# Changes to an antibody Fv against an AbiEii/AbiGii family protein

The target was a nucleotidyl transferase of the AbiEii/AbiGii toxin family, from Actinomycetes.

Target sequence: MCWSTSRSTRRPTGHQTASVAGPTFGLEEHAGRKVIALFDRGEARDFADVYVLAQRYDKDRLLAWAAEVDAGFSLAVFADMTGAVSRFGDDELPVNAEETAALRKFFTAWAAELRTPES

Starting Fv, numbered sequentially along each chain: VH: DVQLVESGGGLVQPGGSRKLSCSASGFTFSKYHMHWVRQAPEKGLEWVAYIWKSAGIAYYADTVKGRFTISRDDPKNTLFLQMTSLRSEDTAMYYCVRSTLGDDPTDPFFWGQGTTLTVSS VL: DIVMTQATSSVPVTPGESVSISCRSSKSLLRRNFPDYVYWFLQRPGQSPQLLIYRVSNRASGVPDRFSGSGSGTAFTLTISRLEAEDVGVYYCMQENSNPPTFGAGTKLELK

Folding the sequences together gives this model.
Amino acid sequence: MCWSTSRSTRRPTGHQTASVAGPTFGLEEHAGRKVIALFDRGEARDFADVYVLAQRYDKDRLLAWAAEVDAGFSLAVFADMTGAVSRFGDDELPVNAEETAALRKFFTAWAAELRTPES
Amino acid sequence: DVQLVESGGGLVQPGGSRKLSCSASGFTFSKYHMHWVRQAPEKGLEWVAYIWKSAGIAYYADTVKGRFTISRDDPKNTLFLQMTSLRSEDTAMYYCVRSTLGDDPTDPFFWGQGTTLTVSS
Amino acid sequence: DIVMTQATSSVPVTPGESVSISCRSSKSLLRRNFPDYVYWFLQRPGQSPQLLIYRVSNRASGVPDRFSGSGSGTAFTLTISRLEAEDVGVYYCMQENSNPPTFGAGTKLELK
Repeated sequence: MCWSTSRSTRRPTGHQTASVAGPTFGLEEHAGRKVIALFDRGEARDFADVYVLAQRYDKDRLLAWAAEVDAGFSLAVFADMTGAVSRFGDDELPVNAEETAALRKFFTAWAAELRTPES
Repeated sequence: DVQLVESGGGLVQPGGSRKLSCSASGFTFSKYHMHWVRQAPEKGLEWVAYIWKSAGIAYYADTVKGRFTISRDDPKNTLFLQMTSLRSEDTAMYYCVRSTLGDDPTDPFFWGQGTTLTVSS
Repeated sequence: DIVMTQATSSVPVTPGESVSISCRSSKSLLRRNFPDYVYWFLQRPGQSPQLLIYRVSNRASGVPDRFSGSGSGTAFTLTISRLEAEDVGVYYCMQENSNPPTFGAGTKLELK
């Protein structure tokens, strides 16, 4: 597994990470805010939005961007939120029927990665 | 048995540097998040730093940001705390703490025995 | 940062009695009605802390059922029914709802 060690967990106002330049910062901030919406609210749309972003960006990158956007981002809380996808019926998730199973599998797997599975 | 054994403490002058180590055994180290928590004499517990499993995301208390670096060497089952610009208020017992986000009631937080750092002129 | 307040620093106790220890957060736990990540630890004299209660009300393995936790939002309680002499020490609450994790100042139970 390759993991970038260049990310900082510092959250001073105005601090910029070395991985950001110009116009692309807006896309990274937008992605981070979508992860934070899932973390904060955990509504069906938030799952769908993060699922779509995860087709383009690595999960670790999404988490790093969330931590940059919100200093209060908690991995413990986020792990529970990803597992909470089970609270929604298929008709509540704003994706097509074929993607519903994939979305549930994605978040179930992500929750397991964030947790140490009970053996 | 799960064990966490801290080392590297001792006496250090203000402005000095020290690297603490924590050797882990009895579990798959790379699957767990790790913390340093300290306890100054006559005071309570203060969280210092947290590092995500698989060595990537690290978080620091404001009191230590810029001076302390948490890291891990998963092949060697070892957690580190590199401390620089040490101050008298950094004097404390430093605990290595294993955490998990899962529902395993035996494992959510497991504490080592601690190592004492004294910062004194 | 979320401040966890344990208003009582010391409680003299007698074996057999029931004791409650309070902990309050400076904010309602973050992001609405998320499951609370509040923990209780016991530090016996000369020992490192040990986990008693995780996520408000769940007992850690090996912890006797005389220990129970409750609460939500901003107010959390650890209750020890039929206290035993070995229950003396300092009790700390902690939150992990929002980074950084923070501890209460501790409540010491000591024999009268």

All structures and shifts in binding described here were computed, and none was measured.

## Heavy A55F/L101Y

Heavy A55 in CDR-H2 had no stable contact. Heavy L101 in CDR-H3 lay against target L75, A76, L114 and R115, and its backbone hydrogen-bonded to R115. Checked in silico, A55F/L101Y looked like a downgrade, so the starting design remained the reference.

The mutant could not be placed reliably, leaving no contacts to explain the loss. One or both new rings may have been too bulky.

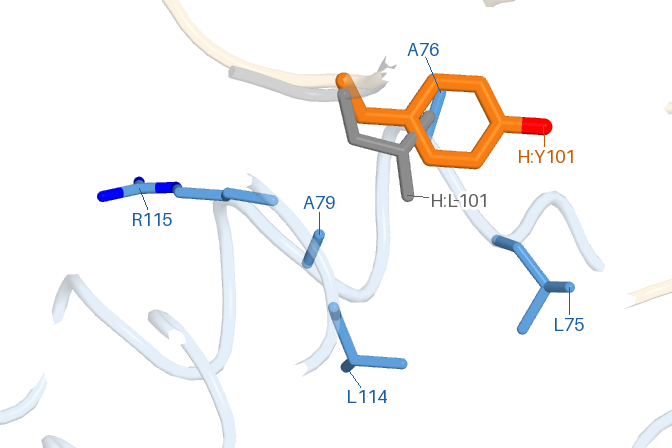
Heavy L101Y beside target L75, A76, L114 and R115, with the old side chain gray, the new one orange and target residues blue. The close-ups each come from a single predicted structure, whose polar contacts are dashed; some don't hold up in repeat predictions, and the text doesn't count them.

## Light R31H/N99L

Light R31 in CDR-L1 touched target F39 and formed a salt bridge with D40. Light N99 in CDR-L3 hydrogen-bonded to the backbones of target G72 and F73. The mutant's modelled engagement with the target likely faded, and the reference stood.

Light H31 found no lasting partner. Light L99 kept the backbone bond to target G72 but only packed against F73, while light F34 gained target A84. Losing either polar interaction could explain the decline.

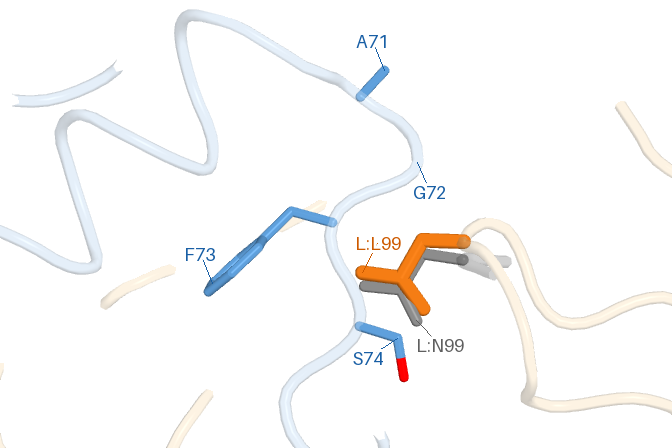
Light N99L with target A71, G72, F73 and S74.

## Heavy L101I and light P101Y

Heavy L101 rested on target L75, A76, L114 and R115, whereas light P101 in CDR-L3 had no regular contact. The substitutions were predicted to be roughly neutral for affinity and were not kept.

Heavy I101 lost target L114, and its backbone bonding moved from R115 to T116. Light Y101 hydrogen-bonded to target S74. Elsewhere, packing appeared at target T116, R87 and A84, but light Y37 stopped packing against target A76. Gains and losses may have cancelled.

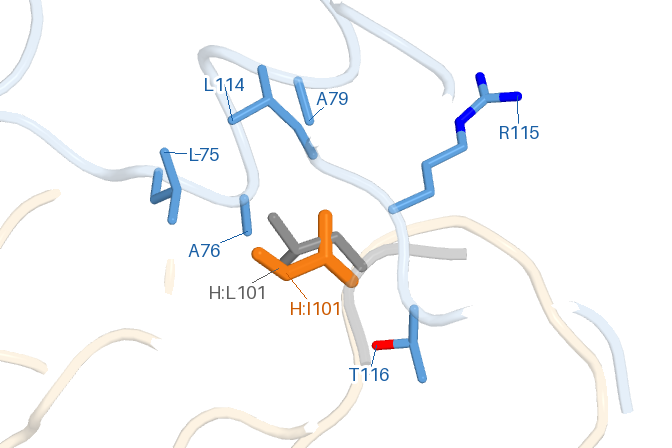
Heavy L101I with target L75, A76, L114, R115 and T116.

## Heavy G56A/A58I/T100V/L101I

Heavy G56 and A58 in CDR-H2 had no persistent contacts. Heavy T100 grazed target R115, and heavy L101 covered target L75, A76, L114 and R115. The computed effect on binding was positive, and this mutant became the reference.

Heavy A56 met target D60, heavy V100 met target T116, and heavy I58 stayed free. Heavy I101 again gave up target L114 and bonded to the T116 backbone. The pose shifted, adding hydrogen bonds from heavy Y59 and light R32 to the backbones of target F73 and G42, respectively. Better overall seating may have helped, though no single change could be credited.

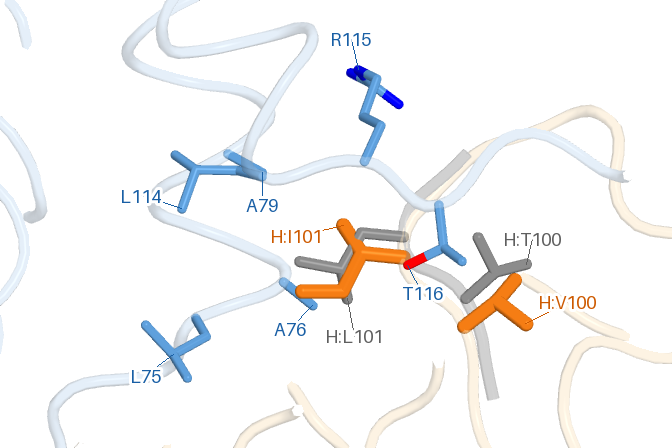
Heavy T100V/L101I with target L75, A76, R115 and T116.

## Heavy W52Y and light Y37L

Heavy W52 in CDR-H2 leaned on target L75. Light Y37 in CDR-L1 touched target A76 and V77 and hydrogen-bonded to D80. The mutant's affinity was estimated to be higher than the reference's, and both changes were carried forward.

Heavy Y52 reached target L114 as well as L75, and heavy S54 gained a hydrogen bond to target D60. Light L37 kept the packing without the bond to target D80. The smaller side chains may have fitted this nonpolar surface better.

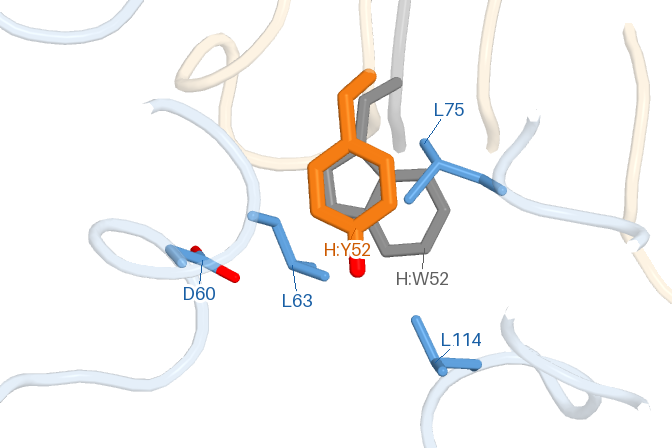
Heavy W52Y with target D60, L63, L75 and L114.

## Heavy S54R/I101Y/G102F and light R32Y

Heavy S54 bonded to target D60, heavy I101 sat on target L75, A76 and R115, and heavy G102 brushed R115. Light R32 bonded to the target R41 backbone. In silico, the combination looked like a step down and was dropped.

Heavy R54 formed salt bridges with target D60 and E113, light Y32 moved to target R87, and heavy F102 added little. Heavy Y101 touched target A76 and A79 but lost L75 and R115. Tyrosine had again appeared here in a losing mutant, suggesting a poor fit, though it was never tested alone.

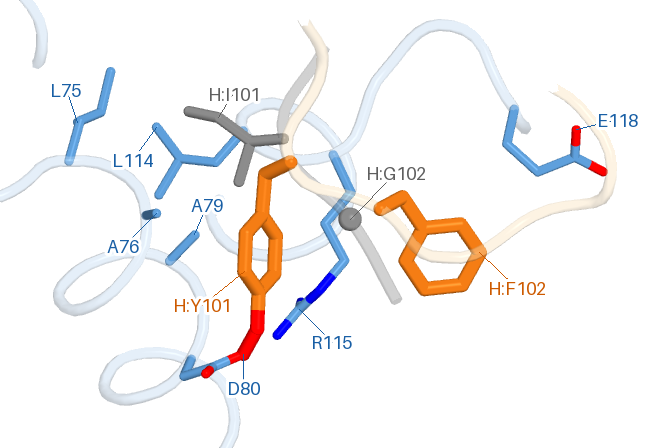
Heavy I101Y/G102F with target L75, A76, A79 and R115.

## Heavy S54G/Y59D

Heavy S54 hydrogen-bonded to target D60, while heavy Y59 lay on target A67 and bonded to the F73 backbone. Engagement was predicted to weaken, so the reference was retained.

Neither new residue held a contact. Glycine has no hydroxyl and aspartate lacks tyrosine's reach and ring, so either change could have been costly.

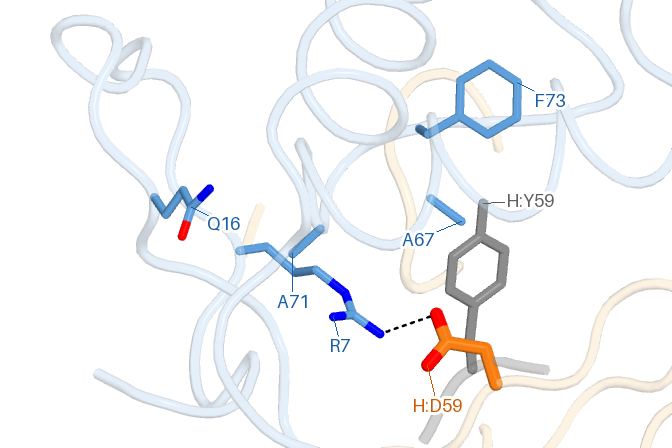
Heavy Y59D with target A67, A71 and F73.

## Heavy Y32F/A55M

Neither heavy Y32 in CDR-H1 nor heavy A55 consistently touched the target. The pair was computed to leave affinity about the same and was not adopted.

Heavy F32 reached target T116, while heavy M55 remained unengaged. Light R31 gained target D80 as light F34 lost target M81, plausibly an even exchange.

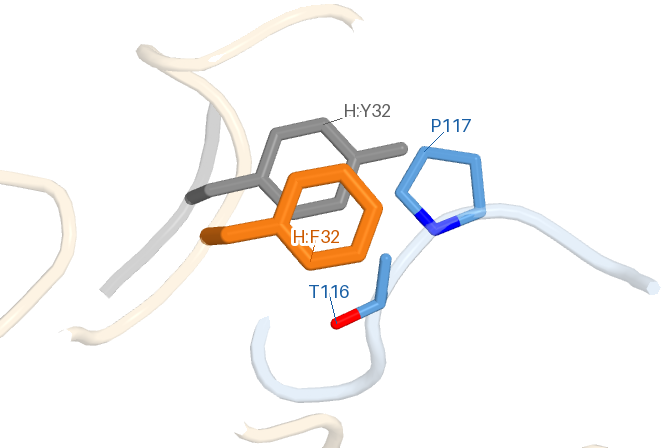
Heavy Y32F with target T116 and P117.

## Light L37W/S98N

Light L37 packed against target A76 and V77, and light S98 in CDR-L3 skimmed target G72 and S74. The predicted effect on binding was negative, and the reference stayed.

Light W37 contacted target V77 and hydrogen-bonded to D80, but lost A76. Light N98 and N99 gained bonds to the backbones of target G72 and F73, respectively. The extra hydrogen bonds did not rescue the mutant, perhaps because leucine's compact fit mattered more.

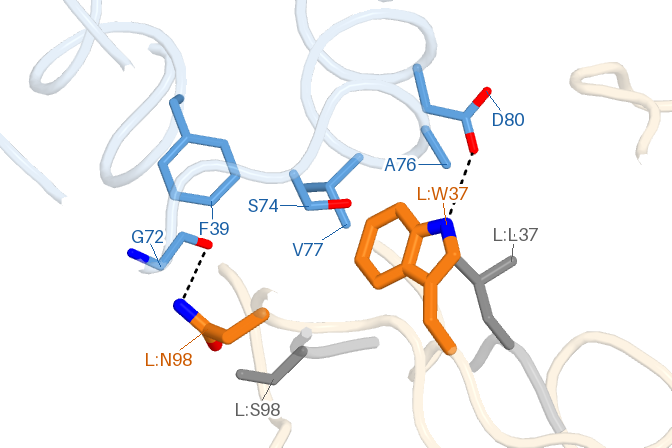
Light L37W/S98N with target G72, S74, A76, V77 and D80.

## Heavy Y52N and light E96D

Heavy Y52 spanned target L75 and L114. Light E96 in CDR-L3 touched target A76 and bonded through its backbone to target S74. Affinity was estimated to be far below that of the reference, and the mutant was discarded.

Heavy N52 kept only target L75, and light D96 only the bond to target S74. The Fv shifted, and heavy Y50 and I57 both lost target L75. Shortening the side chains probably undermined the central hydrophobic packing.

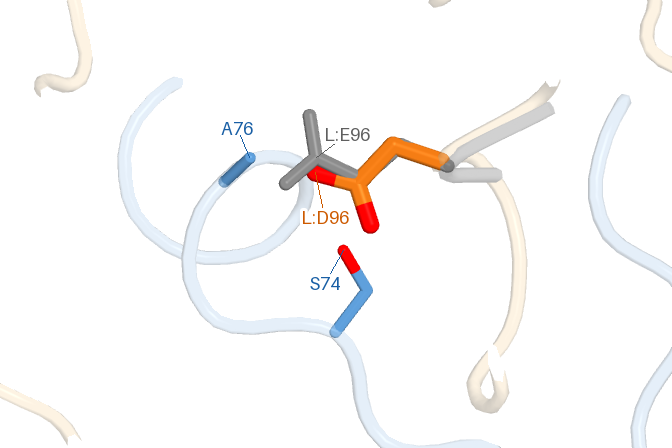
Light E96D with target S74 and A76.

## Heavy A56F/I58D

Heavy A56 rested against target D60, and heavy I58 had no settled partner. On computational checking, A56F/I58D looked like a downgrade and was set aside.

Heavy F56 still touched target D60, and heavy D58 grazed target W3. Light N99 gained contacts with target F73, but heavy I57 lost target L75. Added bulk or charge on either side of heavy I57 may have displaced it.

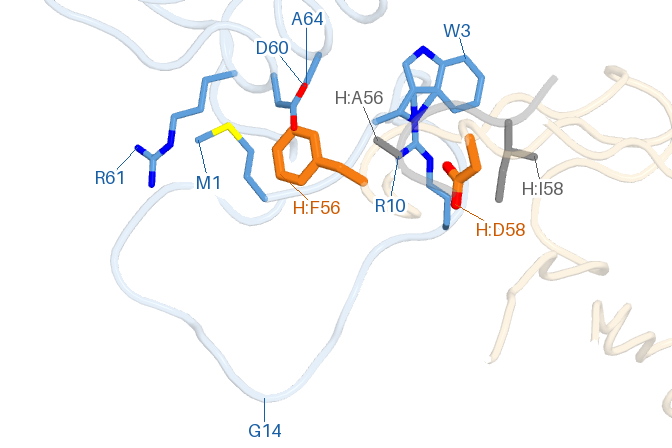
Heavy A56F/I58D with target W3, D60, R61 and A64.

## Light R31N/R55H

Light R31 now bonded to the target F39 backbone and touched V77. Light R55 in CDR-L2 formed a salt bridge with target D80. Modelled engagement fell sharply, and neither change was kept.

Light N31 only brushed target V77, and light H55 had no stable contact. The pose moved, and light L37 lost target V77. The shorter, largely uncharged replacements probably could not supply arginine's reach and positive charge.

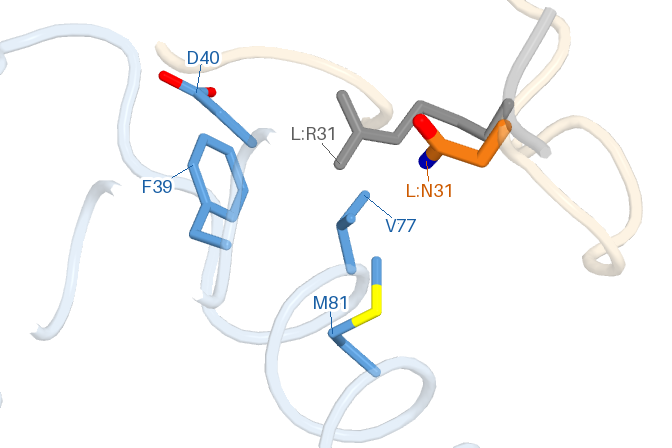
Light R31N with target F39, D40, V77 and M81.

## Heavy K31T/K53R

Heavy K31 in CDR-H1 touched target P117 and formed a salt bridge with E118. Heavy K53 hydrogen-bonded to the target E113 backbone. The substitutions were predicted to be about neutral for affinity, leaving the reference in place.

Heavy T31 kept target P117 but lost the salt bridge. Heavy R53 bonded to the backbones of target E113 and L114, and light R31 gained target D80. The bridge may have been worth little, or these gains offset it.

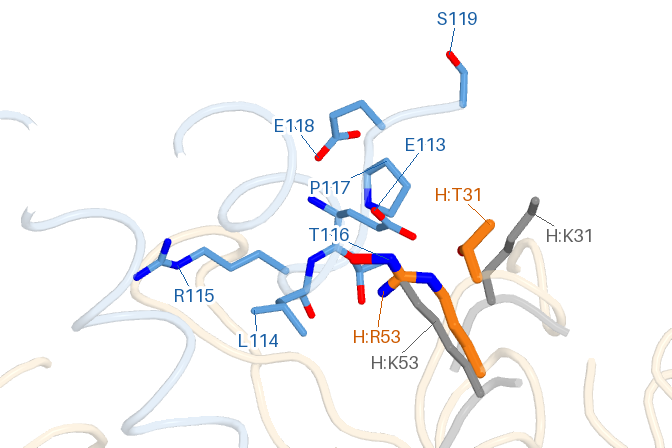
Heavy K31T/K53R with target E113, L114, P117 and E118.

## Heavy A55G/I57V

Heavy A55 had no lasting contact, while heavy I57 lay against target L63 and L75. The computed effect on binding was positive, making this mutant the reference.

Heavy G55 stayed free, and heavy V57 kept both leucines. Heavy Y52 gained target L63, and light R31 gained target D80. The changed residues' own contacts did not explain the improvement, but a trimmer, more flexible CDR-H2 may have settled closer.

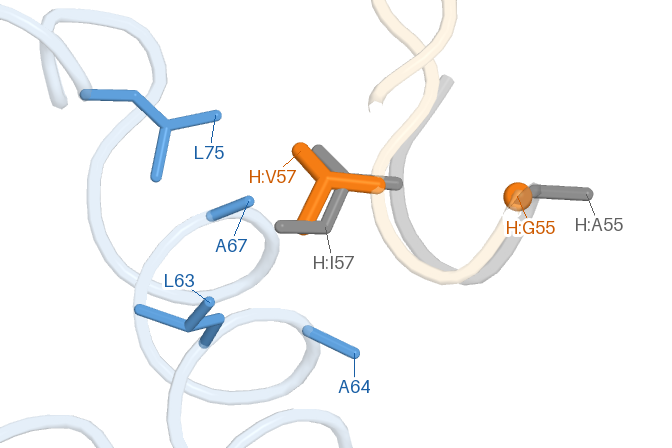
Heavy A55G/I57V with target L63, A64, A67 and L75.

## The resulting design

The best design carried heavy W52Y/A55G/G56A/I57V/A58I/T100V/L101I and light Y37L. It was predicted to bind far better than the starting Fv, with a confidently modelled interface.

Final sequence: VH: DVQLVESGGGLVQPGGSRKLSCSASGFTFSKYHMHWVRQAPEKGLEWVAYIYKSGAVIYYADTVKGRFTISRDDPKNTLFLQMTSLRSEDTAMYYCVRSVIGDDPTDPFFWGQGTTLTVSS VL: DIVMTQATSSVPVTPGESVSISCRSSKSLLRRNFPDLVYWFLQRPGQSPQLLIYRVSNRASGVPDRFSGSGSGTAFTLTISRLEAEDVGVYYCMQENSNPPTFGAGTKLELK

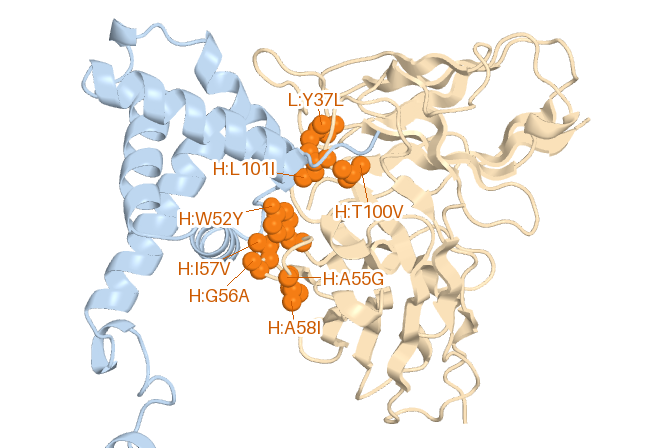
The final complex, with the target pale blue, the binder pale orange and side chains that differ from the start as orange spheres.

## What this target wants from a binder

The predictions favored hydrophobic coverage of target L63, L75, A76, V77 and L114. That meant an aromatic residue at heavy 52, preferably tyrosine, supported by heavy Y50 and compact aliphatic side chains at heavy 57, heavy 101 and light 37. Small residues suited heavy 55 and 56.

Around this core, they favored light R31 and R55, whose positive charges paired with target D80. Hydrogen bonds ran from heavy K53, S54 and Y59 to target E113, D60 and F73, and from light E96 and N99 to target S74 and G72, respectively.

They disfavored mutants with tyrosine at heavy 101, phenylalanine at heavy 56, tryptophan at light 37 or aspartate at heavy 58 or 59. The largest predicted losses came from shortening heavy Y52 with light E96, and from replacing light R31 with light R55 also changed. Because changes came in groups, these single-position preferences remained inferences, but extra polar contacts repeatedly failed to make up for lost central packing.